Researcher: The target is a cupin from Methylobacterium, possibly a single domain of it, with this sequence: MIDTLIPEHHDLIDIMGPRISFATPVSAEEGYCVILSVVPAGAVIPVHSHPDRETLYVIDGRLEGLLGSTWQTFGPRSVIDVPGGVPHAFRNGSGQEVTALLVTTMRMGRFFKEIGRPAARSATLIPPGPDQIAALASAARRYGYHLGTDEDNAAVGIYLDV

The starting design is a 63-residue minibinder: SERDRELLAFAKEIAARAEGLNREQWRAFVAELRRIQREDVADDPEMQIVIQAIINIMSPFYQ

Predicted structure:
Amino acid sequence: MIDTLIPEHHDLIDIMGPRISFATPVSAEEGYCVILSVVPAGAVIPVHSHPDRETLYVIDGRLEGLLGSTWQTFGPRSVIDVPGGVPHAFRNGSGQEVTALLVTTMRMGRFFKEIGRPAARSATLIPPGPDQIAALASAARRYGYHLGTDEDNAAVGIYLDV
Amino acid sequence: SERDRELLAFAKEIAARAEGLNREQWRAFVAELRRIQREDVADDPEMQIVIQAIINIMSPFYQ
């Protein structure tokens, strides 16, 4: 799936689970950013929020998405539209990769470049290293990226210590 | 900056301690991280964010 979505010559970035490539350039200008995204099997993106709207169009696979308090499963041709400031989470319990087109703000594109690391084209989940964790922690406040609490995640069935 | 280096060093130390833990060891480690967050760095929001990032981001890899 990654090989059919993301051309070989594109840089691939691991953003602590998902792997992405920028279909449109990331710059200092305001605007939107178009991203090719792959969510490996077993990936969990816990509850978080940010001011930047994000919209996913699912190309292949089935992704679980949480908007507010309700989990939904999104198959191919589904749209997941997350308004700015809305808490959300994603998980891929399907056993296969999910591919999606992500449209978000240029600012979120810059955020992903700051916290990301070069990725292999493998579907295998690779735990983040200390440098990535530090990059996220440093950048989160500057970009308005808010991590959900233990209570936030537990309320929607994401248990961070089990 | 100097503060960024301090946060990075803290994050590296904590994340390195998490490597190779099994699920039960991770659970115990998270309990300790939550205590540090609430008590030892209660007045340091940046350190609290580092701890929360470790918990949120690394936990799925121990499931």

How does it sit?

Modeller: Every structure and binding effect I describe is a computational prediction, not a measurement. The binder has three helices. Helix 1 lies against the target's Pro130 and Ala134. Helix 2 offers Arg34 to the target's Asp150 and Asp161. Helix 3 covers nonpolar target residues, including Ile133, Ala137, Leu147 and Leu160, and rests Phe61 on the target loop from Leu125 to Pro128. Residues numbered above 63 are always the target's, and I'll flag any lower ones that are. Each mutant is built on the incumbent, the best design so far, and compared with it.

Researcher: The binder's Gln52 lies against Leu147 and hydrogen-bonds to Asp150. I'm deciding whether to order arginine in its place. Does that bind better or worse?

Modeller: Neither; the prediction is about the same. Arginine keeps the Leu147 contact but forms no salt bridge to replace the hydrogen bond, which suggests that bond contributes little. The starting design stays.

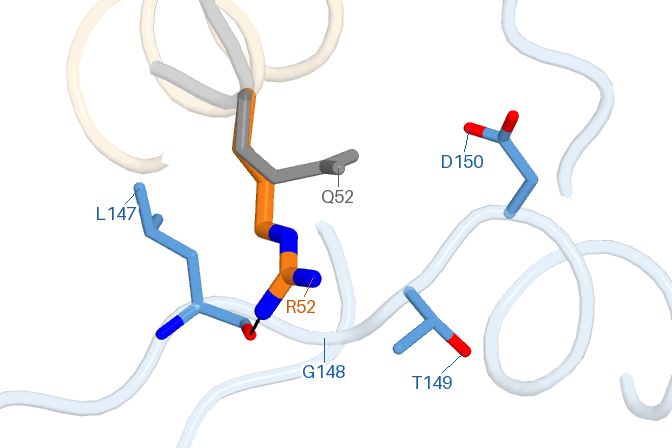
Arginine in place of Gln52 near target Leu147 and Asp150, with the old side chain gray, the new one orange and target residues blue. Only one of the repeated predictions is pictured each time, with dashes for its possible hydrogen bonds; the discussion ignores those that don't recur across predictions.

Researcher: Phe61 spans Leu125, Ile126, Pro127 and Pro128. Can a mutant with methionine there out-bind the incumbent?

Modeller: No, the predictions tie, so we keep phenylalanine. Methionine misses Leu125 but reaches the rest. Its long, flexible, nonpolar chain probably stands in adequately for the ring.

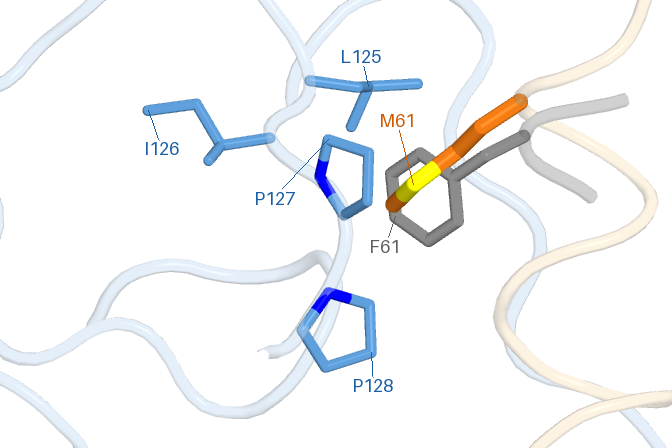
Methionine in place of Phe61, with target Leu125 to Pro128.

Researcher: What's the likely effect of isoleucine in place of Gln52, the partner of Leu147 and Asp150?

Modeller: Likely no real change in binding, and it isn't adopted. Isoleucine only grazes Leu147 and Gly148 and cannot hydrogen-bond through its side chain, so again the link to Asp150 seems dispensable.

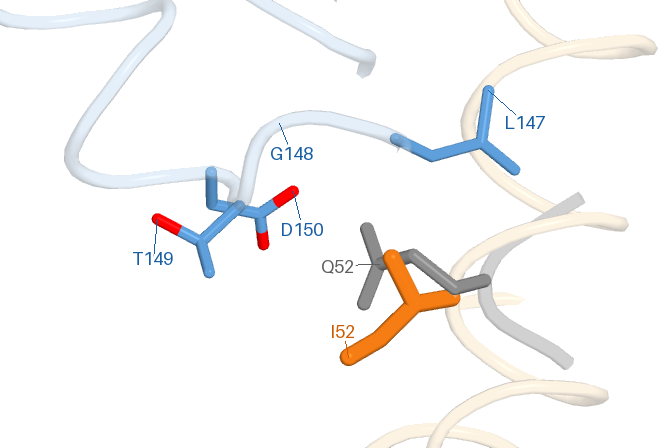
Isoleucine in place of Gln52, with target Leu147 to Asp150.

Researcher: Would leucine in place of Phe61, on that Leu125 to Pro128 loop, leave the binder binding any differently?

Modeller: Yes, more weakly in the prediction, so Phe61 stays. Leucine touches only Pro127. Being nonpolar is apparently not enough: this position seems to need the reach of phenylalanine or methionine.

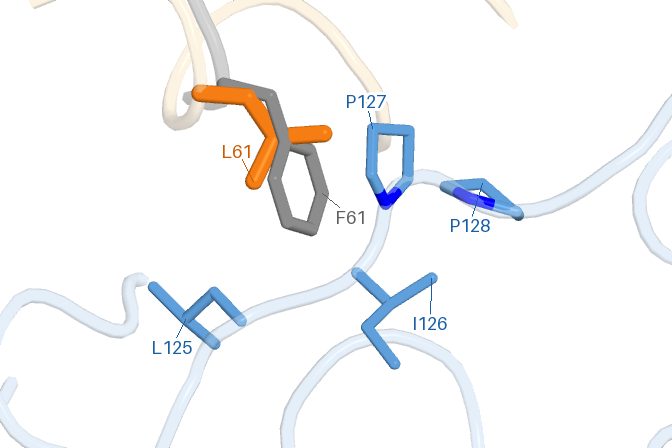
Leucine in place of Phe61, with target Leu125 to Pro128.

Researcher: The binder's Ala11 sits against Ala134. With tyrosine in its place, does binding go down?

Modeller: Yes, predicted binding goes down, and alanine stays. The mutant has no reliable placement on the target, so I can't describe new contacts. A large ring may simply not fit where the two helices come close.

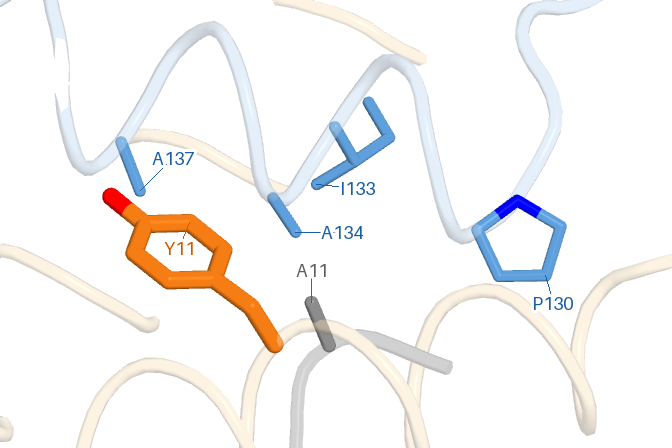
Tyrosine in place of Ala11, with target Pro130, Ile133, Ala134 and Ala137.

Researcher: Asn56 touches Leu147 and hydrogen-bonds to the backbone of Gly148. Does glutamine in its place weaken or strengthen binding?

Modeller: It strengthens predicted binding, and this mutant becomes the incumbent. Gln56 keeps both contacts, adds hydrogen bonds to Asp150 and the Thr149 backbone, and lies against Thr149 and Leu160. One extra methylene probably lets the same amide settle better along this loop.

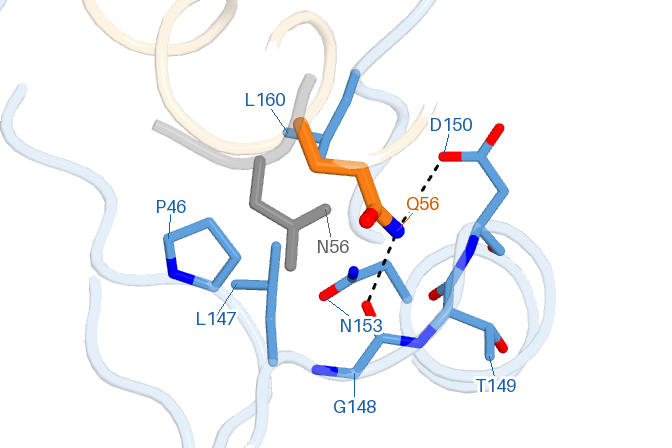
Glutamine in place of Asn56, with target Leu147 to Asp150 and Leu160.

Researcher: The binder's Asp4 has no consistent contact with the target. If I order phenylalanine there, should I expect better or worse binding?

Modeller: Neither; expect about the same, so aspartate stays. The ring just brushes Ala137 and Ser138, presumably burying too little surface to matter.

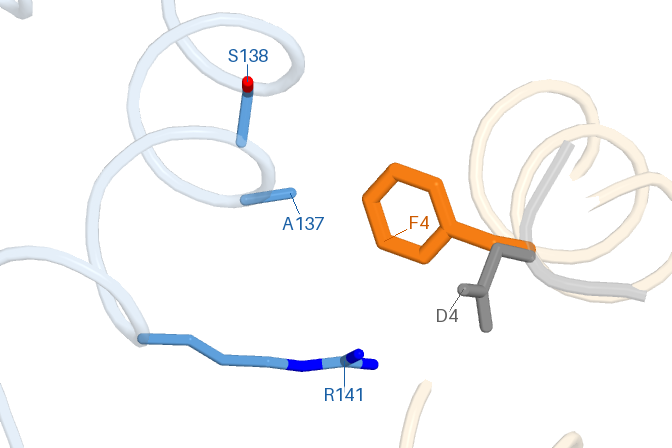
Phenylalanine in place of Asp4, with target Ala137, Ser138 and Arg141.

Researcher: In the incumbent, Lys12 rests on Pro130 and Ala134. Can glutamate in its place bind more tightly?

Modeller: No, it ties in the prediction and isn't kept. The binder shifts on the target, but glutamate still touches Pro130. Since reversing the charge is tolerated, the side chain's carbon stem may matter more than its tip.

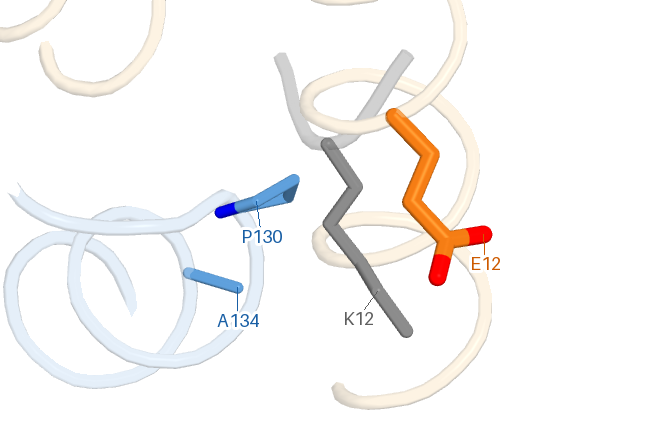
Glutamate in place of Lys12, with target Pro130 and Ala134.

Researcher: Gln52 now lies against Asp150, while Phe61 covers Leu125 to Pro128 and the target's Met16 and Gly17. What's the likely effect of arginine in place of Gln52 together with alanine in place of Phe61?

Modeller: Likely a large loss in binding, and neither swap is kept. No dependable arrangement of the complex emerges. Arginine alone was neutral in the starting design, so I suspect the missing ring, but alanine isn't tested by itself.

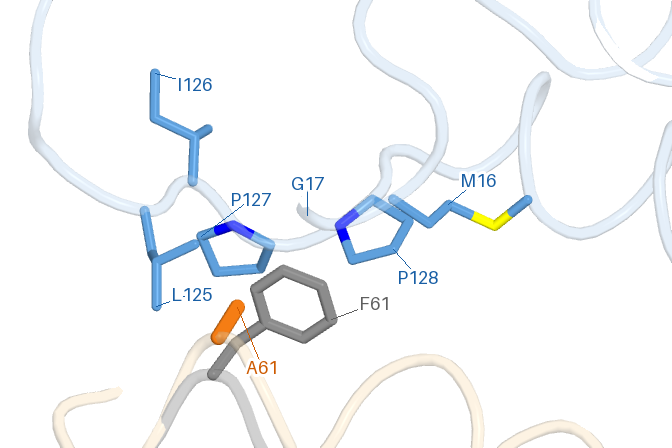
Alanine in place of Phe61, with target Met16, Gly17 and Leu125 to Pro128.

Researcher: Glu19, in a binder loop, only skims Gly129 and Pro130. Would methionine there change binding?

Modeller: Yes, the mutant is predicted to bind far more weakly, so glutamate stays. Methionine also just skims the target, at Pro128 to Pro130. Elsewhere Gln56 loses its bond to Gly148 and other contacts rearrange, but the local contacts don't explain so large a drop.

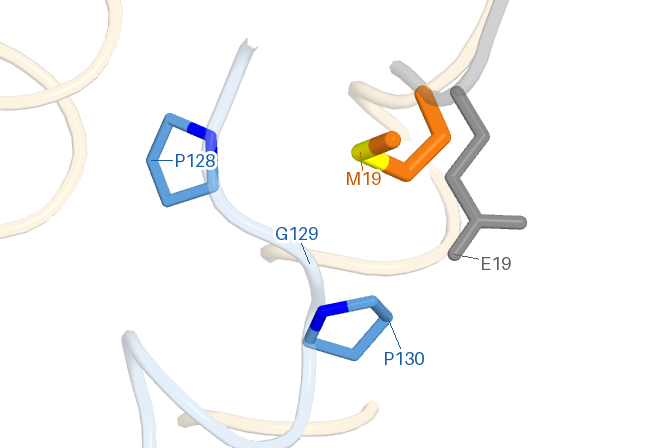
Methionine in place of Glu19, with target Pro128, Gly129 and Pro130.

Researcher: The binder's Ala16 makes only slight contact with Pro130. Does binding drop with leucine in its place?

Modeller: Yes, it drops in the prediction, and we keep alanine. Leucine does pack against Pro130, and Lys12 gains a salt bridge to Asp131. The contacts leave the loss unexplained, a reminder that more contact need not mean a better design.

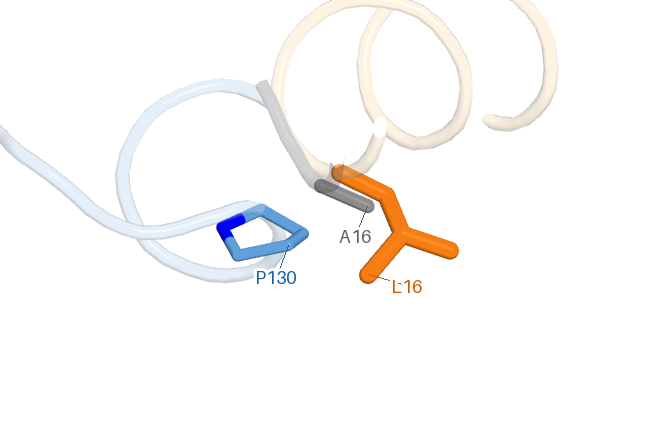
Leucine in place of the binder's Ala16, with target Pro130.

Researcher: Does glycine in place of Lys12, the neighbour of Pro130 and Ala134, weaken or strengthen binding?

Modeller: It weakens predicted binding, so lysine stays. Glycine hardly reaches Pro130. Unlike glutamate, it has no stem to lay against the proline, and it also tends to destabilize helices. Either could account for the loss.

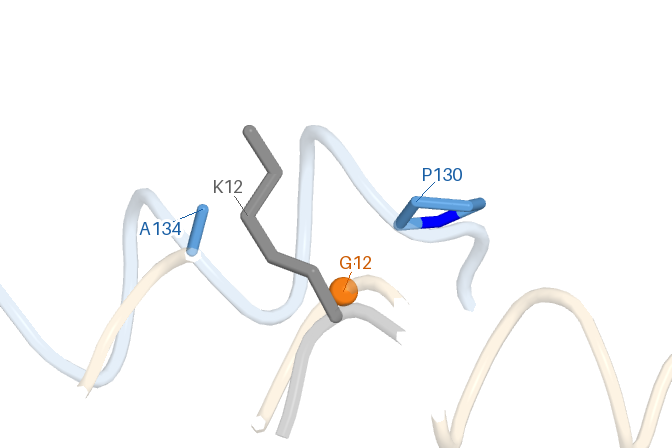
Glycine in place of Lys12, with target Pro130 and Ala134.

Researcher: The binder's Ala15 touches Pro130 and Ile133. I'm weighing an order for glutamine in its place. Better or worse?

Modeller: Far better; predicted binding improves greatly, and this becomes the incumbent, carrying Gln15 and Gln56. Glutamine keeps the Pro130 contact and hydrogen-bonds to the backbone of Pro128. Nearby, the binder's Leu7 gains contact with Ala134 and Ala137, and Asp4 bonds to Ser138. The amide plausibly anchors helix 1 by satisfying an exposed backbone group.

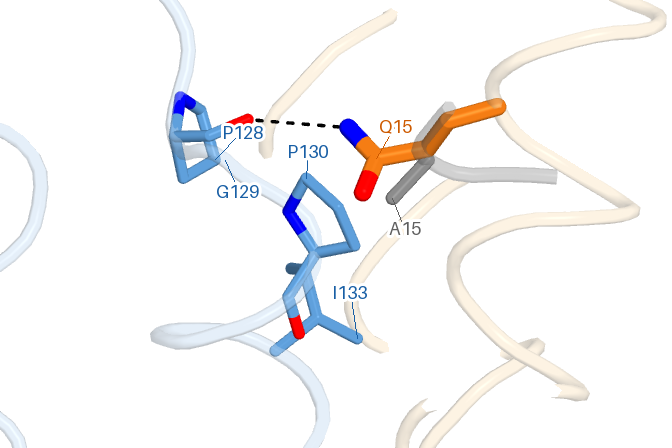
Glutamine in place of Ala15, with target Pro128 to Pro130 and Ile133.

Researcher: Ala11 now nestles against Pro130 and Ile133. Can aspartate in its place out-bind the incumbent?

Modeller: No, it is predicted to fall far short, and alanine stays. Aspartate hydrogen-bonds to the backbone from Gln132 to Ala134, but Gln15 loses its bond to Pro128. Burying a charge here is probably costly. Taken with tyrosine, this suggests a tight spot suited to a small, nonpolar residue.

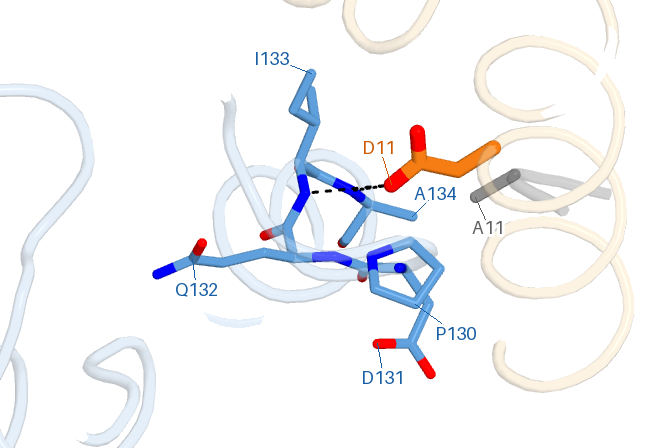
Aspartate in place of Ala11, with target Pro130 to Ala134.

Researcher: The binder's Glu46 started out paired with Arg141, but now only brushes Ala137 and Ser138. What's the likely effect of leucine there?

Modeller: Likely no real change in binding, so glutamate stays. Leucine just grazes Ala137. The position seems too peripheral for either charge or a nonpolar surface to count for much.

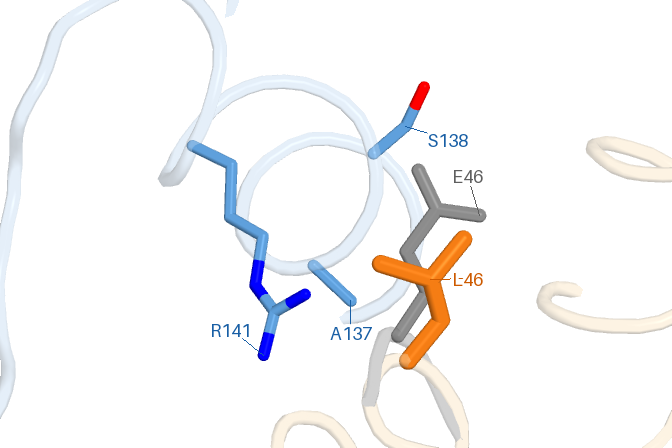
Leucine in place of Glu46, with target Ala137, Ser138 and Arg141.

Researcher: In this incumbent, Gln56 bonds to the Gly148 backbone and lies against Leu160. Would phenylalanine in its place bind any differently?

Modeller: Yes, far more weakly by the prediction, so we keep glutamine. The ring touches Leu147, Leu160 and the target's Pro46, but cannot make the hydrogen bond. Despite its nonpolar neighbours, this site appears to want an amide, with glutamine's length suiting it better than asparagine's.

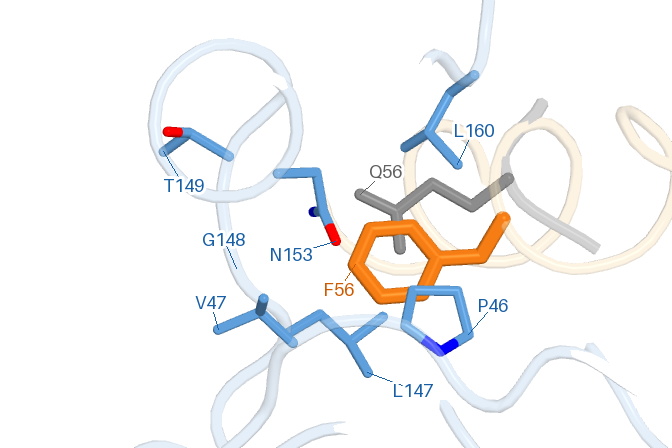
Phenylalanine in place of Gln56, with target Pro46, Leu147, Gly148 and Leu160.

Researcher: Gln15 bonds to the Pro128 backbone and rests on Pro130. Does binding go down with valine in its place?

Modeller: Yes, predicted binding goes down sharply, and glutamine stays. Valine keeps the Pro130 contact without the hydrogen bond, and the binder's Ala11 and Ala53 lose touch with Ile133. Alanine and valine both trail glutamine by a wide margin, which points to the amide as the valuable part.

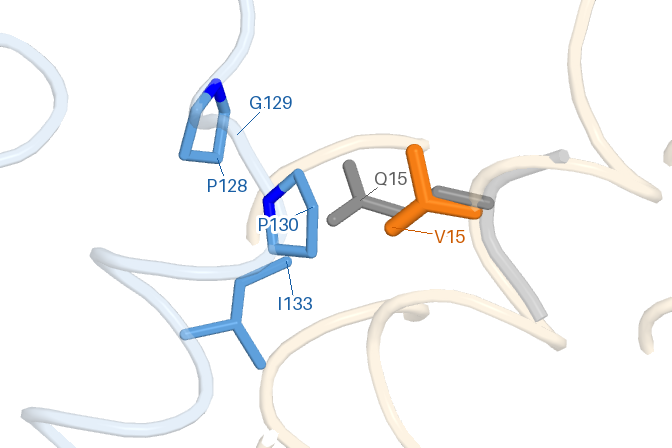
Valine in place of Gln15, with target Pro128 to Pro130 and Ile133.

Researcher: Lys12 touches Pro130, and Gln52 touches Leu147 and bonds to Asp150. Do methionine in place of Lys12 and asparagine in place of Gln52 together weaken or strengthen binding?

Modeller: They weaken predicted binding greatly, and neither is kept. Methionine still meets Pro130, while asparagine has no lasting target contact. Yet isoleucine at position 52 made little contact and was neutral earlier, so the contacts don't settle which swap is responsible.

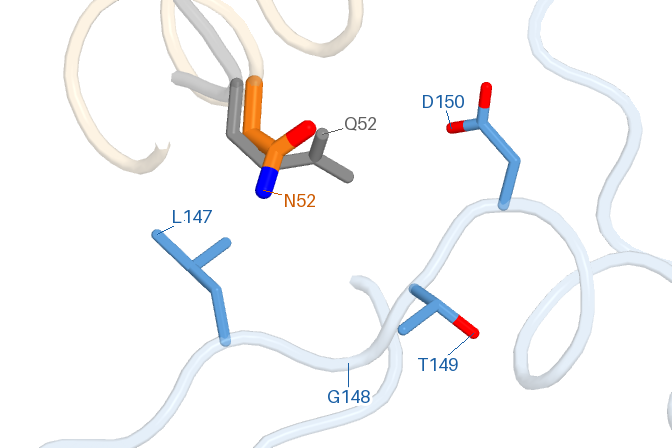
Asparagine in place of Gln52, with target Leu147 to Asp150.

Researcher: The binder's Ile49 lies against Ala137, and Ile57 against Pro128 and the target's Met16. I'm considering an order with leucine in place of Ile49 and tyrosine in place of Ile57. Better or worse than the incumbent?

Modeller: Better; predicted binding improves, and both swaps are carried forward. Each keeps the old contacts and adds Leu147, and Tyr57 also reaches the target's Pro46. Gln56 regains contact with Leu147, and Gln52 bonds to that residue's backbone. Fuller packing around Leu147 is a plausible reason, though neither swap can be credited alone.

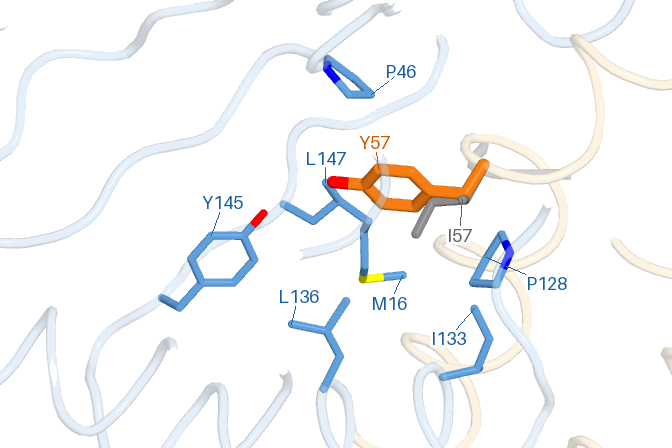
Tyrosine in place of Ile57, with target Met16, Pro46, Pro128 and Leu147.

Researcher: Which design is the best overall?

Modeller: That last mutant, with Gln15, Leu49, Gln56 and Tyr57. It is predicted to bind far better than the start, and its interface is modelled with confidence. Its sequence is: SERDRELLAFAKEIQARAEGLNREQWRAFVAELRRIQREDVADDPEMQLVIQAIIQYMSPFYQ

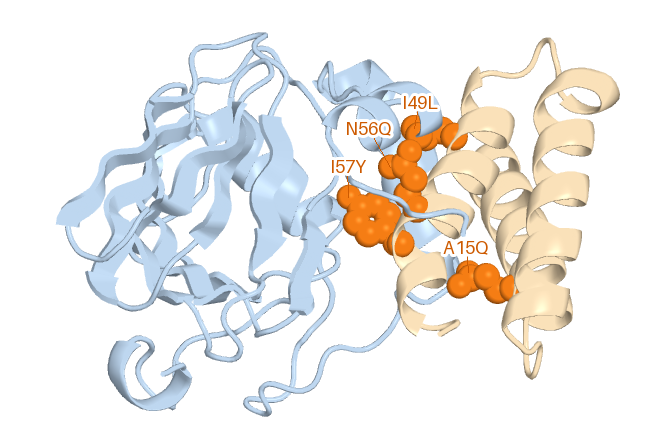
The final complex, with the target pale blue, the binder pale orange and the side chains that differ from the start as orange spheres.

Researcher: So what does this target want from a binder?

Modeller: The predictions favor amides that reach the backbone of its loops: the binder's Gln15 to Pro128, and Gln56 to Gly148. Around these, they favor well-fitted packing. That means a small Ala11 against Pro130 and Ile133, a side chain with a carbon stem at position 12, and a long or aromatic nonpolar residue at 61, along Leu125 to Pro127. Leu49 and Tyr57 are favored as a pair around Leu147. Arg34 still pairs with Asp150 and Asp161, though no swap tests its worth.

Positions 4 and 46 seem to offer little, and 52 tolerates arginine or isoleucine as single swaps. The predictions argue against bulk or negative charge at 11, glycine at 12, shorter side chains at 61, and nonpolar replacements for Gln15 or Gln56. They also disfavor leucine at binder position 16 and methionine at 19, although those positions lie only at the edge of the interface.